Q: Which surface does this nanobody cover on its target, a helix-turn-helix domain-containing protein from Xanthomonadales?

The target sequence is: MNAPKRLSYTVDEACDVTGFNRNQFYRAIADGDLTTFKVGRRRMVSAKALEDFIKRLESRAQGRDAA

The starting nanobody is: QVQLVESGGGLVQPGGSLRLSCVASGFTSDYGNTIYMGWFRQAPGKEREGLSRIYLLFSDTTSYSDSVKGRFTISRDNAKNTVYLQMNSLKPEDTAVYYCARLRITFGGSFEAKYWGQGTQVTVSS

A: It covers a largely helical surface, with hydrophobic target residues such as Val17, Phe20, Ile54 and Leu57 alongside the charged Glu51, Glu58 and Arg60. The binder's CDR1 loop lies against Val17 through Gly19, CDR2 meets Glu51 and Ile54, and CDR3 reaches Phe20, Phe53 and Leu57. All structures and binding effects here come from computation rather than measurement.

Q: What happens when the starting binder takes Arg104Leu and Gly109Phe, both in CDR3?

A: Computed binding goes down. Originally, Arg104 grazes the target's Thr18 and Gly19, and Gly109 grazes Leu57 and Ala61. The altered binder has no reliable modelled placement, so neither change can be singled out.

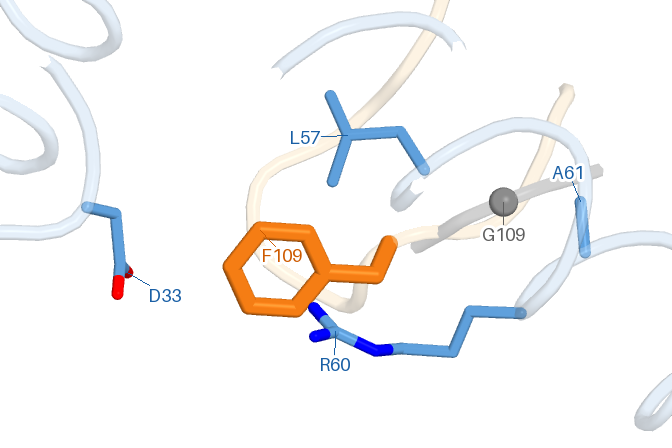
Gly109Phe is shown with target Asp33, Leu57, Arg60 and Ala61, with the old residue gray, the new one orange and the target's residues blue. In every panel, a dashed line is a polar contact in that particular model; the text goes by what most predictions agree on, which may be fewer bonds.

Q: How about Gly108Arg with Gly109Lys?

A: The pair is predicted to be deleterious. These CDR3 glycines lightly touch the target helix around Ala61. Long, positive side chains might crowd it or repel the target's Arg60, but the new placement is too uncertain to tell.

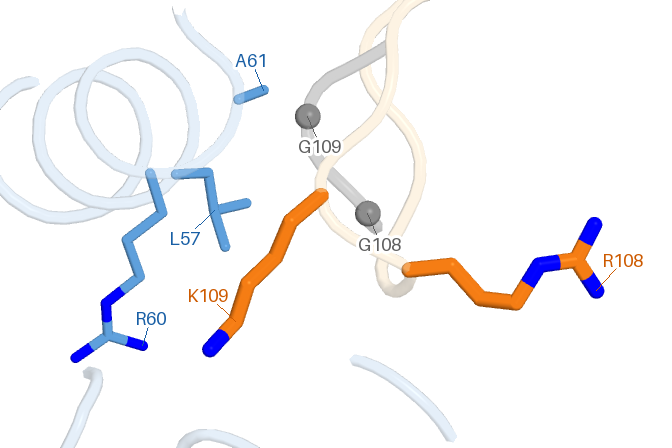
Gly108Arg and Gly109Lys are shown with target Leu57, Arg60 and Ala61.

Q: And Gly109Trp alone?

A: Predicted affinity is lower, so the starting sequence remains the working design. Again, no dependable arrangement emerges. Glycine's small size or backbone freedom may suit the spot beside target Leu57 and Ala61 better than a large ring does.

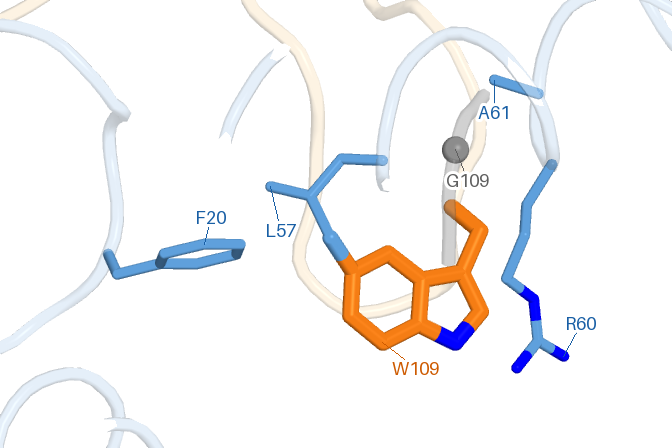
Gly109Trp is shown with target Phe20, Leu57, Arg60 and Ala61.

Q: What does Asn33Gly do in CDR1?

A: Computed binding goes up sharply, and this becomes the working design. Asn33 rests against the target's Gly19, whereas Gly33 forms a hydrogen bond with Asp16, backbone to backbone. Removing the side chain plausibly lets the loop bend into that position. Elsewhere, binder Phe107 gains packing against target Ala28 and Leu57, while binder Ser59 loses its hydrogen bond to Glu51.

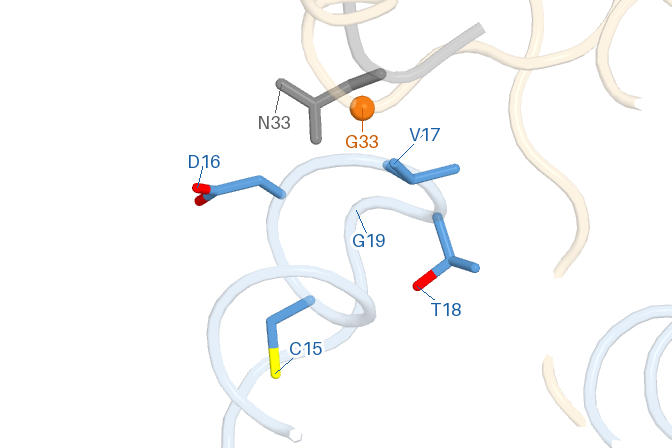
Asn33Gly is shown with target Cys15 through Gly19.

Q: On that background, what about Ile35Leu, also in CDR1?

A: It is computed to be unfavorable and is not kept. Leucine retains isoleucine's contacts with target Val17 and Ile54 and adds Thr18, and binder Ser59 regains its bond to Glu51. Those contacts do not explain the decline.

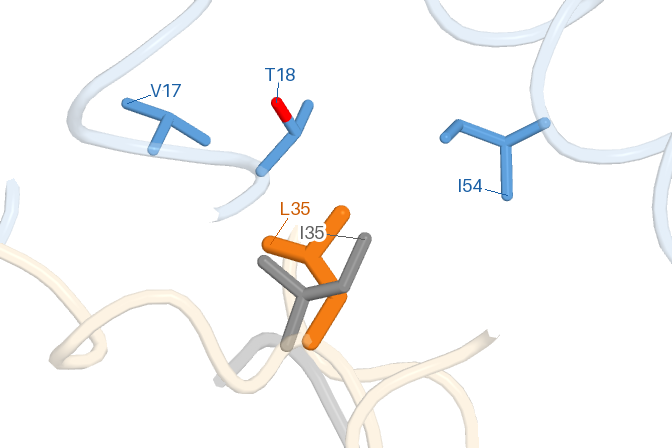
Ile35Leu is shown with target Val17, Thr18 and Ile54.

Q: How does the working design take Gly109Phe by itself?

A: The change is predicted to be damaging. The ring lies against target Leu57, Arg60 and Ala61, where glycine makes little contact, and binder Arg104 and Phe111 also gain contacts. However, binder Phe107 loses its packing against Ala28 and its backbone hydrogen bond to Arg60. The added bulk may cost more by disturbing this neighbor than it earns.

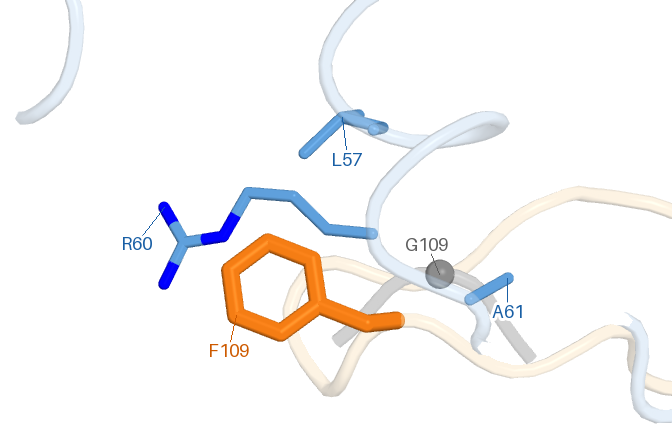
Gly109Phe is shown with target Leu57, Arg60 and Ala61.

Q: What comes of combining Gly33Tyr and Gly108Asn?

A: Predicted affinity is much lower. Tyr33 loses the backbone bond to target Asp16 and finds no lasting partner, while Asn108 only brushes Arg60 and Arg64. The binder shifts, bringing its Tyr31 against target Arg6 and Tyr9. Losing the glycine at 33 is a plausible cause, though this pair cannot isolate it.

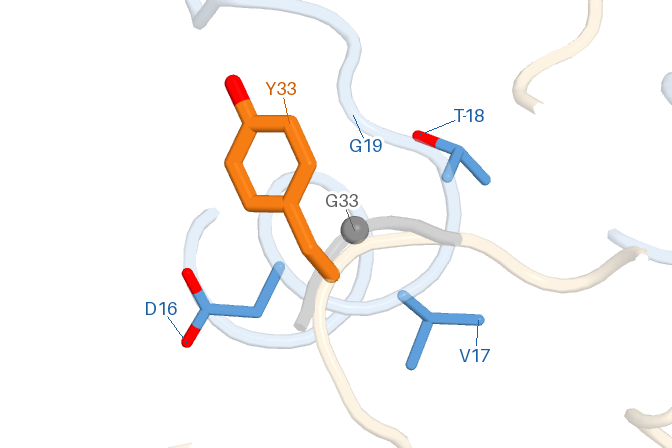
Gly33Tyr is shown with target Asp16, Val17, Thr18 and Gly19.

Q: What about Thr28Phe, earlier in CDR1?

A: It is computed to be strongly unfavorable. Neither residue holds a stable contact with the target. Binder Tyr31 and Tyr36 gain packing against Asp16 and Ile54 respectively, and binder Phe107 leaves Leu57. An indirect effect on loop shape is possible, but the contacts do not account for so large a drop.

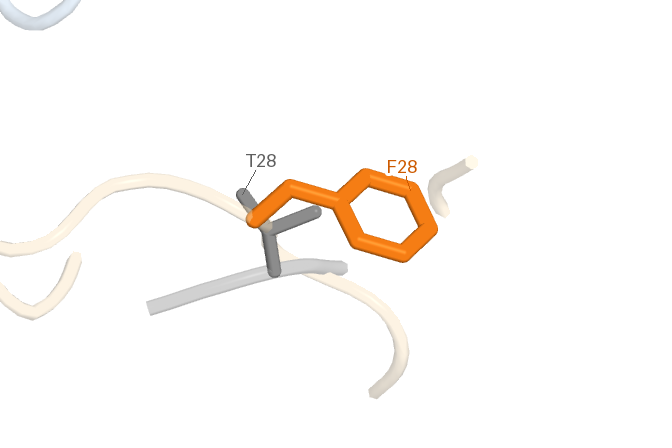
Thr28Phe is shown with no target residue near enough to draw.

Q: And Tyr55Gln in CDR2 together with Ser110Arg in CDR3?

A: The pair is predicted to be beneficial, and both changes join the working design. Tyr55 lies against target Ile54, whereas Gln55 hydrogen-bonds to Glu58, a natural partner for an amide donor. Arg110 just reaches target Arg64, where serine has no regular contact. Binder Phe111 also gains Ala61, while Phe107 loses Leu57. The new bond is an appealing explanation, but neither change is tested alone.

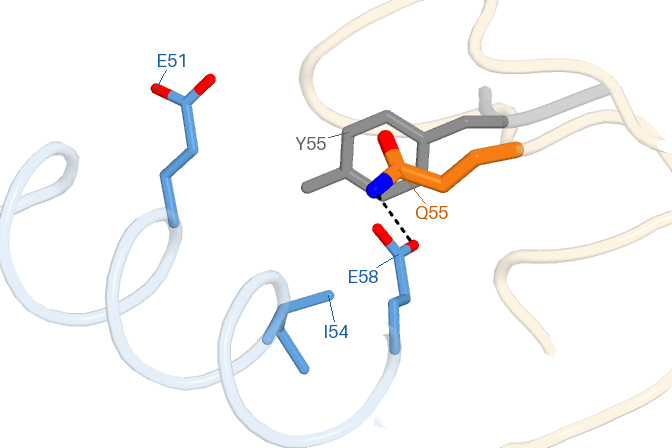
Tyr55Gln is shown with target Glu51, Ile54 and Glu58.

Q: What is the effect of Thr61Ser in CDR2?

A: It is predicted to be neutral, so threonine stays. Serine adds a hydrogen bond to target Glu58 that threonine lacks, and binder Arg104 bonds to the backbone of Gly19. Such bonds may only repay the cost of taking polar groups away from water.

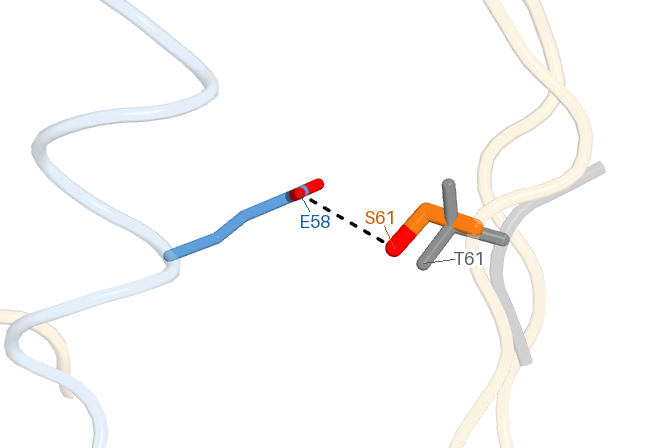
Thr61Ser is shown with target Glu58.

Q: How do Ile35Trp and the CDR3 change Ile105Val fare together?

A: Computed binding goes down steeply. Trp35 gives up isoleucine's packing against target Val17 and Ile54, instead meeting Asn2 and Ala3 and bonding to the Val17 backbone. The shorter Val105 keeps target Leu57 but loses Glu58. Binder Gly33 loses its bond to Asp16 and Phe58 leaves Ala47, although Gly109 gains a backbone bond to Ala61. Tryptophan may be too large for its site, but either change could contribute.

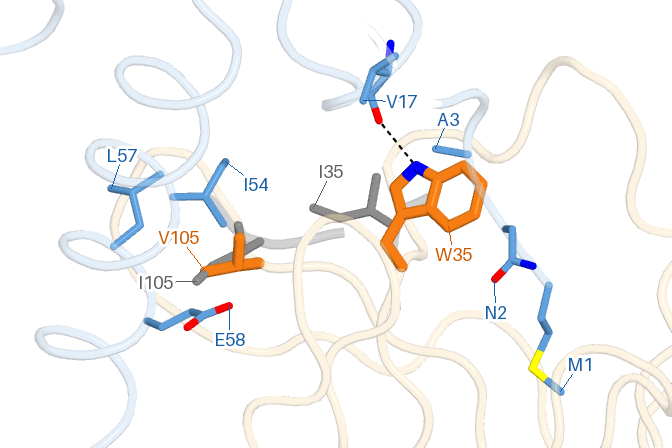
Ile35Trp and Ile105Val are shown with target residues including Asn2, Ala3, Val17, Ile54, Leu57 and Glu58.

Q: What about Ile105Leu?

A: Predicted affinity is lower. Both side chains sit against target Leu57 and Glu58, but binder Phe107 loses Ala28, Phe53 and its backbone bond to Arg60. New contacts from binder Gly32 and Leu56 come with the change too. Isoleucine's branching near the backbone may help hold CDR3 so that Phe107 stays seated.

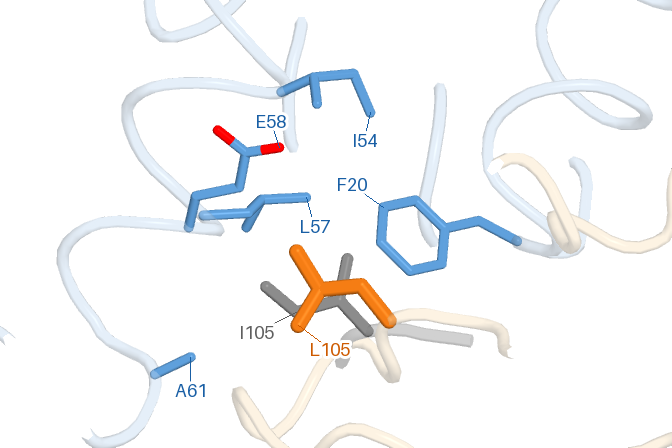
Ile105Leu is shown with target Phe20, Ile54, Leu57, Glu58 and Ala61.

Q: What does Asp30Tyr do in CDR1?

A: It is predicted to be tolerated, with no clear gain, and is not carried forward. Aspartate touches target Ala3, while tyrosine spreads over Tyr9, Asp16 and Val17 and bonds to Asp16 through its own backbone. Why the broader contact brings no advantage is unclear.

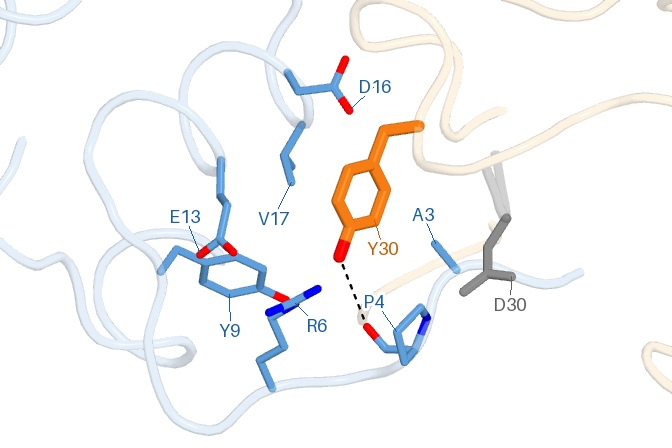
Asp30Tyr is shown, with the old binder laid onto the new pose, beside target residues including Ala3, Arg6, Tyr9, Asp16 and Val17.

Q: And Gly33Glu?

A: This one is predicted to be deleterious. The backbone bond to target Asp16 gives way to contact with Gly19, much as with the original asparagine. Repulsion from Asp16 could contribute, but uncharged asparagine and tyrosine also lack the bond, which suggests that having a side chain here is the main problem.

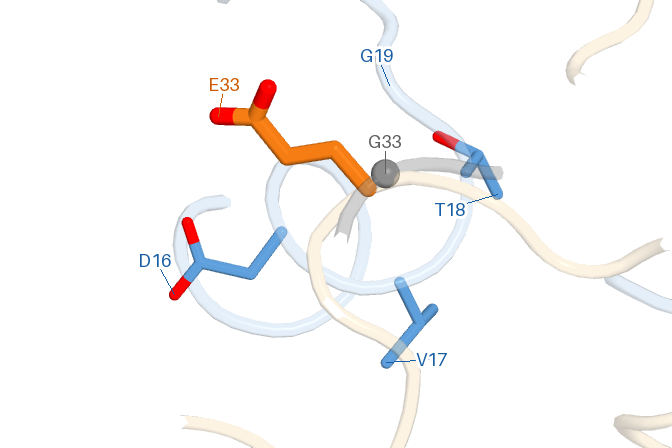
Gly33Glu is shown with target Asp16, Val17, Thr18 and Gly19.

Q: How does Ile35Val compare with the working design?

A: Computed binding goes down. Isoleucine spans target Val17 and Ile54, but valine only skims Val17, and binder Gly33 loses its bond to Asp16. Valine is probably too short to anchor this part of the loop.

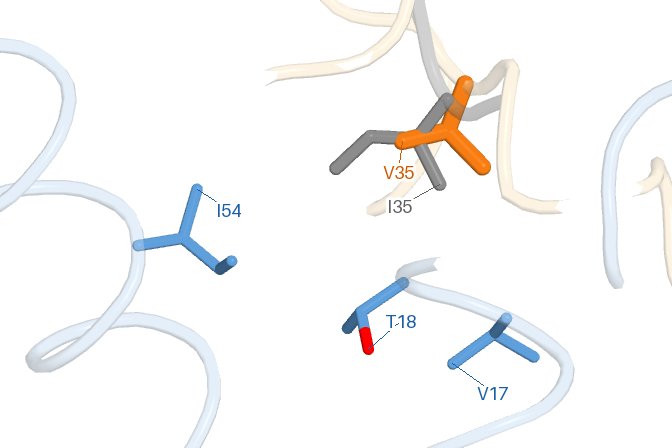
Ile35Val is shown with target Val17, Thr18 and Ile54.

Q: What about Ile35Leu, now with Gln55 and Arg110 present?

A: Here it is predicted to be advantageous, and it is kept. Leucine meets the same target residues as isoleucine, Val17 and Ile54, while binder Ser29 and the backbones of Asp30 and Tyr31 gain hydrogen bonds to target Asp16. Its shape may let CDR1 settle around that aspartate. Since the same change is computed to be unfavorable with Tyr55 and Ser110, its value appears to depend on the background.

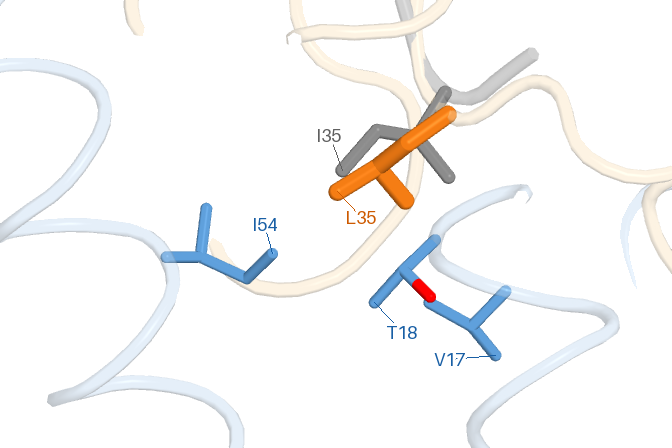
Ile35Leu is shown with target Val17, Thr18 and Ile54.

Q: Which design comes out best overall?

A: The one carrying Asn33Gly, Ile35Leu, Tyr55Gln and Ser110Arg. Its predicted affinity is far higher than the starting binder's, and its interface is modelled with confidence.

Its sequence is: QVQLVESGGGLVQPGGSLRLSCVASGFTSDYGGTLYMGWFRQAPGKEREGLSRIQLLFSDTTSYSDSVKGRFTISRDNAKNTVYLQMNSLKPEDTAVYYCARLRITFGGRFEAKYWGQGTQVTVSS

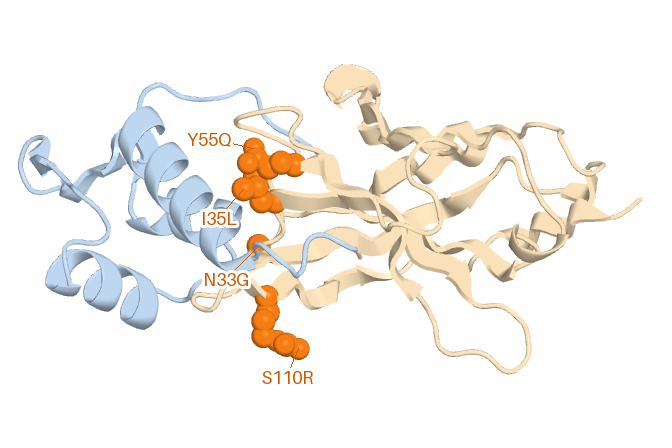
The whole final complex is shown with the target pale blue, the binder pale orange and the side chains that differ from the start as orange spheres.

Q: What does this target want from a binder?

A: The predictions favor a CDR1 that offers backbone hydrogen bonds to target Asp16, with glycine at binder position 33. At 35 they favor a medium aliphatic side chain bridging target Val17 and Ile54, with leucine preferred once Gln55 and Arg110 are present. Binder Tyr36 and Gln55 supply hydrogen bonds to target Glu58, and binder Leu57 and Phe58 add hydrophobic packing. In CDR3, the favored arrangement has Ile105 against target Leu57 and Glu58, the aromatic Phe107 against Phe20 and Phe53 with its backbone bonded to Arg60, and glycine at 109.

They disfavor bulk at binder positions 33 and 109, valine at 35, leucine at 105 and phenylalanine at 28. Extra contacts alone do not reliably raise computed binding, especially when they come at the expense of those made by the binder's Gly33 or Phe107.